# Fitting a nanobody to peptidyl-tRNA hydrolase

This site on peptidyl-tRNA hydrolase poses a mixed chemical problem: its helices expose oily leucines and alanines among charged and polar side chains. A binder has to cover the oily surface while offering partners to any polar groups it takes away from water.

Target sequence: MEDLQFKQALVVRLDLKMGRGKIAVQCSHAAVAAAEEARTGHYPWWKGWINEGQRKVALKVPTFGELAKLEKAARALRLPVYLVRDMGLTQVPPGSPTCLGIGPAPAASLDSLTGDLSLL

Starting nanobody: EVQLVESGGGTVQPGGSLRLSCEVSGTDFRIRGVGWDRQAPGKQRELVATIFNSGYTRYADSVKGRFAISRDKDKNTVYLEMNNLKPEDTAVYYCDVIYRDLVTKSLDQSWGQGTQVTVSS

Backbone model:
């Protein structure tokens, strides 16, 4: 199997106990918004990822605290990143962070931050 | 506990060179990535260079070809070699380290106090 150069990570916090449909929607939002950050802020990463088939990995963290630390780290290292907030039309409190999109970016760079996380 | 010591700043003439260092110390940690930012008076803080633990590097367009970021894994030290310095490079330079705490497994961040770089004739 050929190694792909780029990927995107979608990180879900488990402590909200979101249902599968909600997770799918939140991850979809994160994927689109983070990809737009890459397209406007680092076009070659975005273009390479598009050309490779938009590889994504869905990951989990136990709490918002872990999600927030991951967001801060990604921003400090200038990776494309977007934190999805639910505006309260579902089973979560209004404005709650739900999912973090990181990348598209070089896969090795994402693994530096997310390589220890469990698959969703 | 992780601690950062930045050094290597100073005053140089245009065209000169400086080497910034960010020494990371502590126990039971592993560096995941290092960013160098800078902030000139009255300006927003901006990215200068990034190095990931994979060796992947990234540079701002304004410094490409002039600056080089590198890491000495044996000493947990990250360097920013700055060549052909220009007056617009004058700023406080900050090191921002992302690391994994090997005891708690937490992904944590530390940053330095900044080091002044002044480029003037």
């Amino acid at each position: 199997m050929e190694d792909l150069q780029f990927k995107q990570a979608l990180v879900v916090r488990l402590d909200l106990k979101m249902g599968r449909g909600k997770i799918a929607v939140q991850c979809s939002h994160a994927a689109v918004a983070a990809a737009e950050e890459a397209r406007t802020g680092h076009y070659p990463w975005w273009k390479g990822w598009i050309n490779e088939g938009q590889r994504k990995v869905a990951l989990k963290v136990p709490t918002f605290g872990e999600l927030a630390k991951l967001e801060k780290a990604a921003r400090a290292l200038r990776l494309p990143v977007y934190l999805v907030r639910d505006m309260g039309l579902t089973q979560v409190p209004p404005g709650s962070p739900t999912c973090l999109g990181i990348g598209p970016a070089p896969a090795a760079s994402l693994d530096s931050l997310t390589g220890d996380l469990s698959l969703l | 506990e992780v601690q950062l010591v930045e050094s290597g700043g100073g005053t140089v003439q245009p065209g000169g060179s400086l080497r910034l260092s960010c020494e990371v110390s502590g126990t039971d940690f592993r560096i995941r990535g290092v960013g160098w930012d800078r902030q000139a008076p009255g300006k927003q803080r901006e990215l200068v260079a990034t190095i990931f633990n994979s060796g992947y590097t990234r540079y701002a367009d304004s410094v490409k070809g002039r600056f080089a970021i590198s890491r000495d894994k044996d000493k947990n030290t990250v360097y920013l070699e700055m060549n052909n310095l220009k007056p617009e490079d004058t700023a406080v330079y900050y090191c921002d380290v992302i690391y994994r705490d090997l005891v708690t497994k937490s992904l944590d961040q530390s940053w330095g106090q900044g080091t002044q770089v002044t480029v003037s004739s």

All structures and binding effects here are predicted, and none is measured. Numbering runs sequentially along each chain, without an antibody scheme. Each variant is built on the best design so far, called the reference.

## G35Y

Is the G35Y variant going to bind the target worse? No, it is predicted to bind far better.

In CDR1, glycine only grazes target L77, whereas tyrosine rests against target A76 and L77. The ring probably covers hydrophobic surface that glycine leaves open. Among other shifts, binder R45 gains a backbone hydrogen bond to target R78, and binder R32 loses its salt bridge to target D116. G35Y is carried forward.

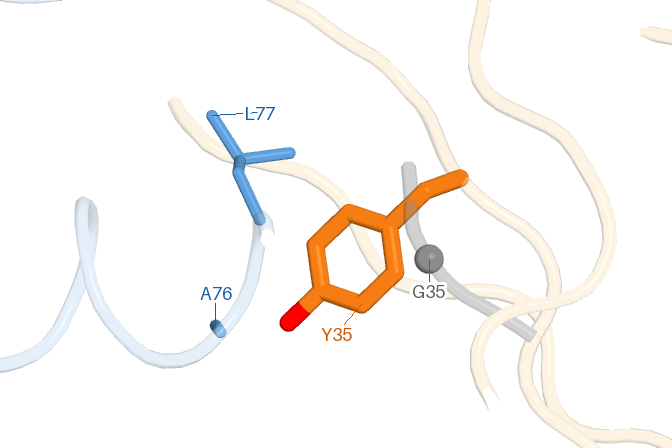
G35Y beside target A76 and L77, with the old side chain gray, the new one orange and target residues blue. Here and below, any dashes link polar atoms that lie close in one sampled model; a bond that most other predictions lack is treated as absent in the text.

## F52L and I98W

Does the variant with F52L and I98W lose or gain affinity? It loses a great deal of predicted affinity.

Binder F52 in CDR2 lies against target L77, S109 and S112, while I98 in CDR3 meets target A73, L77 and L113. Leucine may cover too little, or tryptophan may crowd the helices, but the variant has no reliable modelled pose to check. Both are dropped.

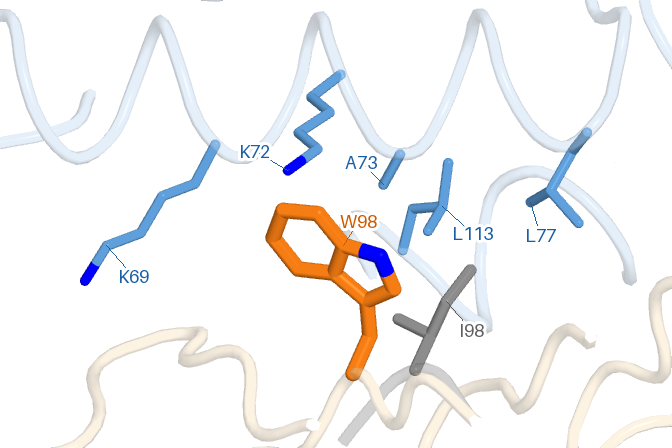
I98W among target K69, K72, A73, L77 and L113.

## Y56F, R58Y, S106N and Q109M

Can a variant carrying Y56F, R58Y, S106N and Q109M out-bind the reference? No, it is computed to fall far short.

In the reference, binder Y56 contacts target P106 and A108, and binder Q109 touches target A73. Binder R58 leans on target W45 and hydrogen-bonds to the target's L77 backbone, while binder S106 bonds to target K69. The variant cannot be placed with confidence, and no single substitution can be blamed. The reference stays.

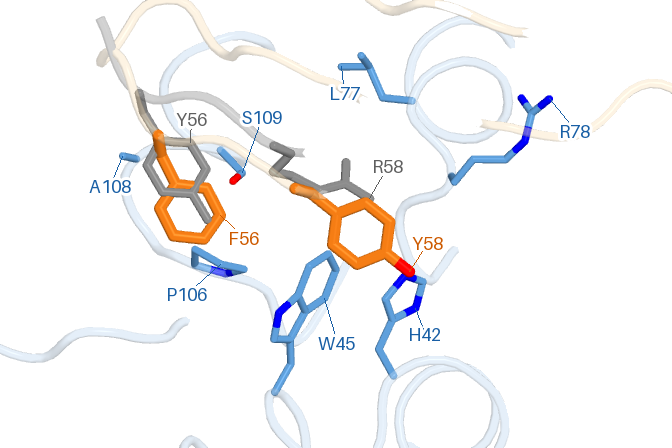
R58Y and Y56F near target W45, L77, P106 and A108.

## S106D

Does S106D gain or lose affinity compared with the reference? The prediction is a large loss.

This CDR3 serine hydrogen-bonds to target K69. Aspartate might seem a natural partner for lysine, yet no dependable pose emerges. One possible cause is repulsion from nearby target E66. Serine stays.

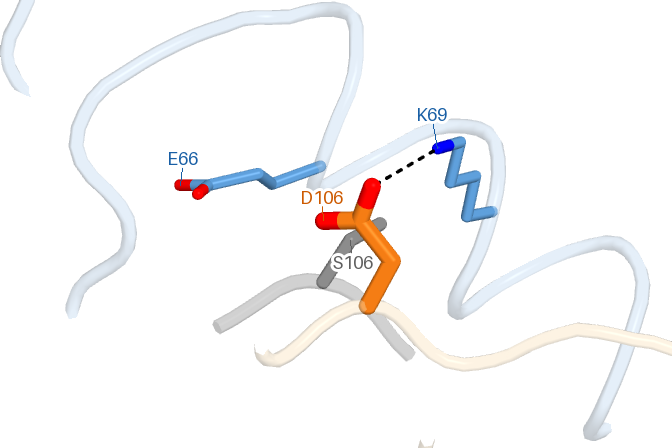
S106D beside target E66 and K69.

## V34I, Y35G, I98V and Q109L

Would you expect V34I, Y35G, I98V and Q109L to help the binder engage? No, they are expected to hinder it severely.

Binder V34 has no steady contact, but the other substitutions remove the ring over target A76 and L77, shorten a side chain meeting target A73, L77 and L113, and alter another touching A73. Lost packing is plausible, though the variant's placement is too uncertain to tell. None is kept.

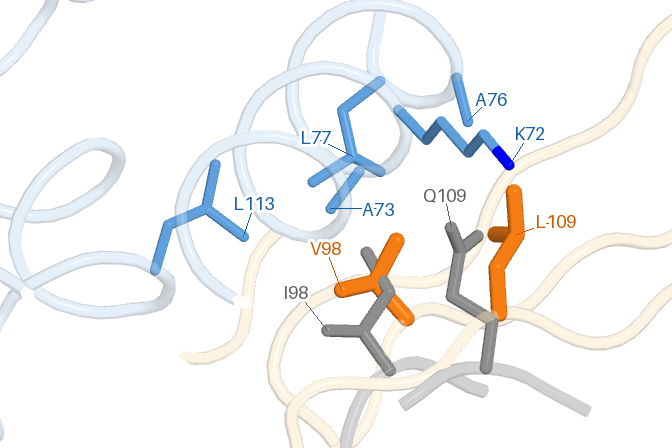
I98V and Q109L with target K72, A73, A76, L77 and L113.

## N53D and S54N

If we swap in N53D and S54N, does the binder hold on any differently? Yes, its predicted hold improves.

In CDR2, N53 has no steady partner, while D53 hydrogen-bonds to target S112. Binder S54 only brushes target A108, while the longer N54 bonds to its backbone. Binder R32 also regains its salt bridge to target D116. Better polar pairing probably explains the gain, and both substitutions join the reference.

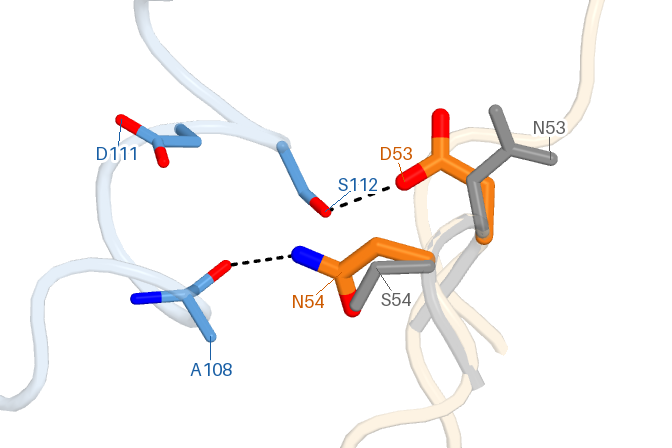
N53D and S54N beside target A108, D111 and S112.

## T50R and R58K

Is the variant with T50R and R58K going to bind worse? Yes, far worse in the prediction.

Binder T50 sits at the edge of target L77, so arginine could bring bulk and charge near both that leucine and the target's positive R78. Lysine may also fail to reproduce binder R58's contacts with target W45 and L77. Without a trustworthy pose these remain guesses, and neither substitution is kept.

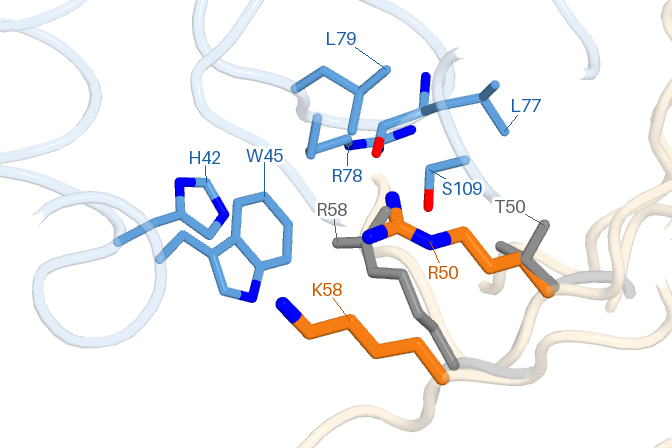
T50R and R58K laid onto the earlier design's pose, near target W45, L77, R78 and L79.

## R32K, G33A, K105G and D108E

Do R32K, G33A, K105G and D108E together cost or add affinity? They add predicted affinity.

Binder K32 keeps the salt bridge to target D116 and hydrogen bonding to target S112, though arginine's bond to target D111 goes. Binder E108 preserves the bridge to target K69. Binder A33 and G105 make faint new contacts with target L77 and E66, respectively, while binder I98 loses target L113. These contacts do not clearly explain the gain. All four are carried forward.

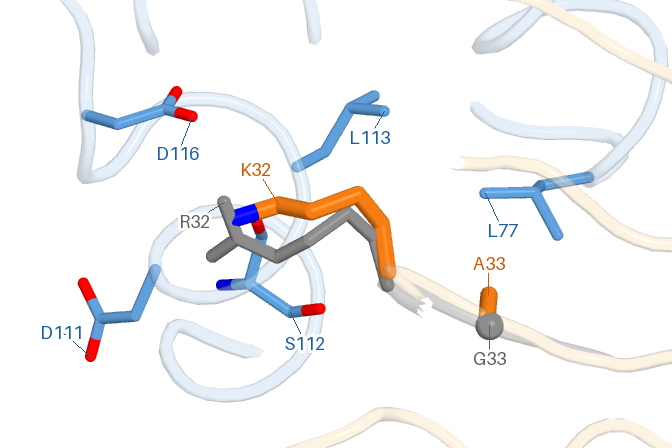
R32K and G33A near target L77, D111, S112 and D116.

## R30K, K32S, Y35V and D53H

Can R30K, K32S, Y35V and D53H together beat the reference? No, predicted binding falls short.

Binder positions 30 and 32 both lose salt bridges to target D116, and valine only skims target A76 and L77. Binder H53 still bonds to target S112. Weaker charge pairing and thinner packing could each contribute, and the reference is unchanged.

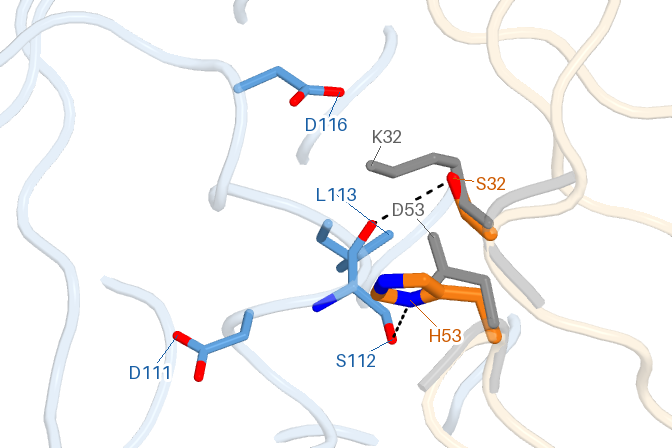
K32S and D53H beside target D111, S112, L113 and D116.

## T50S, F52Y, S106G and L107F

Does affinity rise or fall with T50S, F52Y, S106G and L107F? It is predicted to fall.

Binder Y52 adds a hydrogen bond to target S109, and binder F107 reaches beyond target L70 to K69 and L113. Binder S50, like threonine, hardly meets target L77. However, glycine gives up binder S106's bonds to target E66 and K69, and binder L47 and Q109 lose some packing. The losses may outweigh the additions, and the set is dropped.

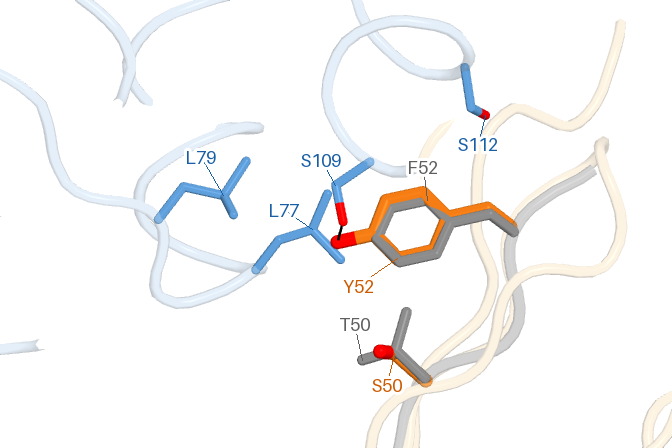
F52Y and T50S with target L77, L79, S109 and S112.

## A33V, Y35G, R58M and Q109H

Should A33V, Y35G, R58M and Q109H help engagement? No, modelled engagement seems about the same.

The tyrosine's packing disappears, and histidine loses glutamine's contacts with target K72 and A73. Methionine still meets target W45 but cannot keep arginine's backbone bond. Meanwhile binder V33 settles against target L77, possibly compensating for the missing ring. The reference stays.

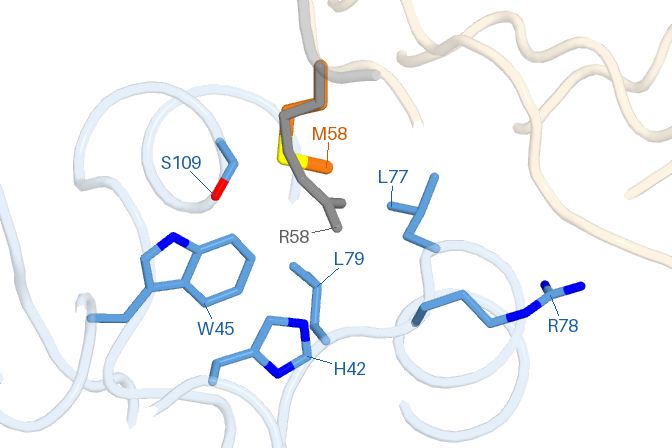
R58M near target H42, W45, L77 and R78.

## R58F

Does swapping in R58F change the binder's hold? Yes, it is predicted to lose much of it.

Phenylalanine retains contact with target W45 and adds target P106 and S109, but forfeits the hydrogen bond to the target's L77 backbone. The contacts alone do not explain so large a loss, though a rigid ring may fit poorly here. Arginine stays.

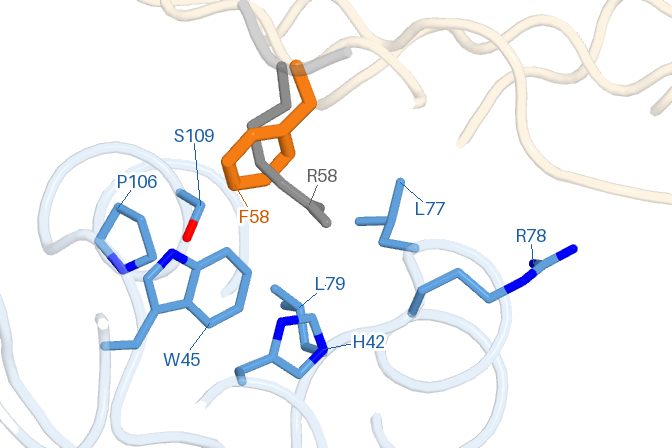
R58F among target W45, L77, P106 and S109.

## Q109M

Is Q109M going to bind worse? No, it is predicted to bind about equally.

Both side chains lie against target K72 and A73, suggesting that this contact does not need glutamine's amide. The reference keeps glutamine.

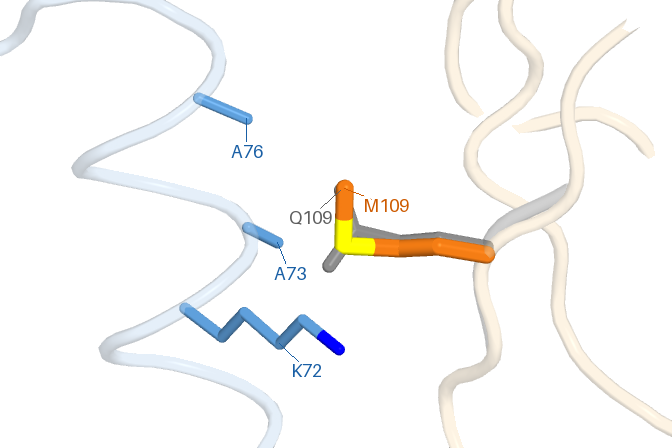
Q109M beside target K72, A73 and A76.

## R100P

Does R100P lose or gain affinity against the reference? Computed affinity drops sharply.

Proline removes a salt bridge to target D116 and makes no steady contact itself. Binder K32, S106 and L107 also lose contacts with target S112, K69 and L70, respectively, so proline may distort CDR3 as well as remove a charge. It is not kept.

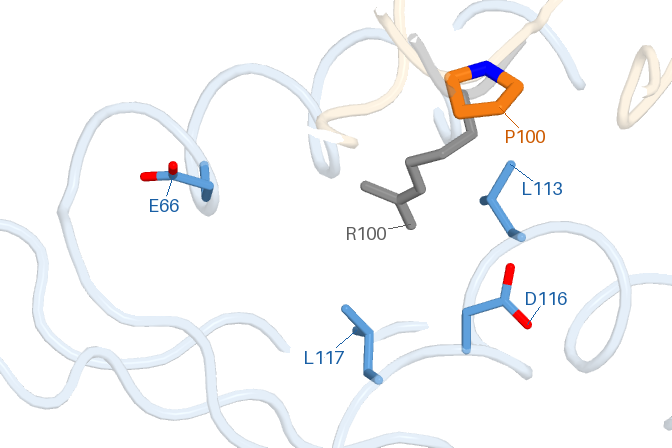
R100P with target E66, L113, D116 and L117.

## R58V

Can R58V out-bind the reference? No, the prediction is a tie.

Valine gives up arginine's contacts with target W45 and L77 and merely brushes target S109. The backbone hydrogen bond therefore looks dispensable, which points toward shape as phenylalanine's problem. The reference is retained.

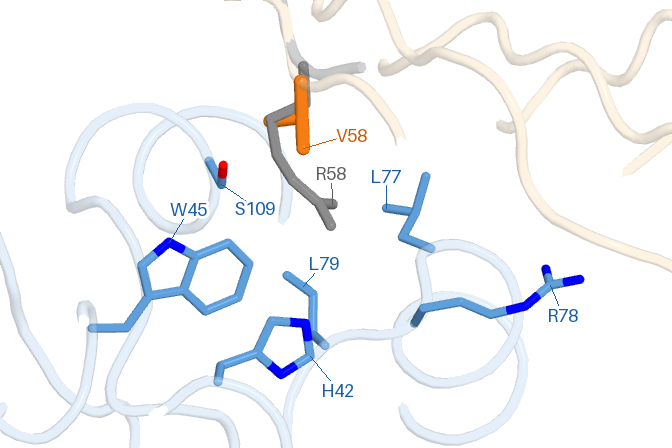
R58V near target W45, L77 and S109.

## What this target wants

The best design overall carries R32K, G33A, G35Y, N53D, S54N, K105G and D108E. It has a confidently modelled interface and is predicted to bind far better than the start.

Final sequence: EVQLVESGGGTVQPGGSLRLSCEVSGTDFRIKAVYWDRQAPGKQRELVATIFDNGYTRYADSVKGRFAISRDKDKNTVYLEMNNLKPEDTAVYYCDVIYRDLVTGSLEQSWGQGTQVTVSS

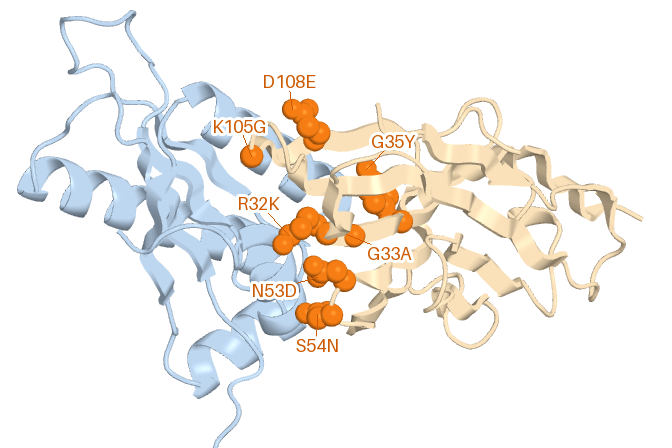
The final complex, with the target pale blue, the binder pale orange and side chains that differ from the start as orange spheres.

The predictions favor hydrophobic cover over target A73, A76 and L77, supplied by binder Y35, F52 and I98. Tyrosine at 35 is the one isolated gain, although a combination including V33 manages without it.

Around that center, they favor matched polar partners. Positive side chains at binder 30, 32 and 100 face target D116, and acidic ones at binder 37 and 108 face target R78 and K69. Binder D53, N54 and a neutral S106 supply hydrogen bonds.

Binder position 109 tolerates methionine and position 58 tolerates valine. The clearest things to avoid in the binder are phenylalanine at 58, aspartate at 106 and proline at 100, each of which sharply lowers predicted binding on its own.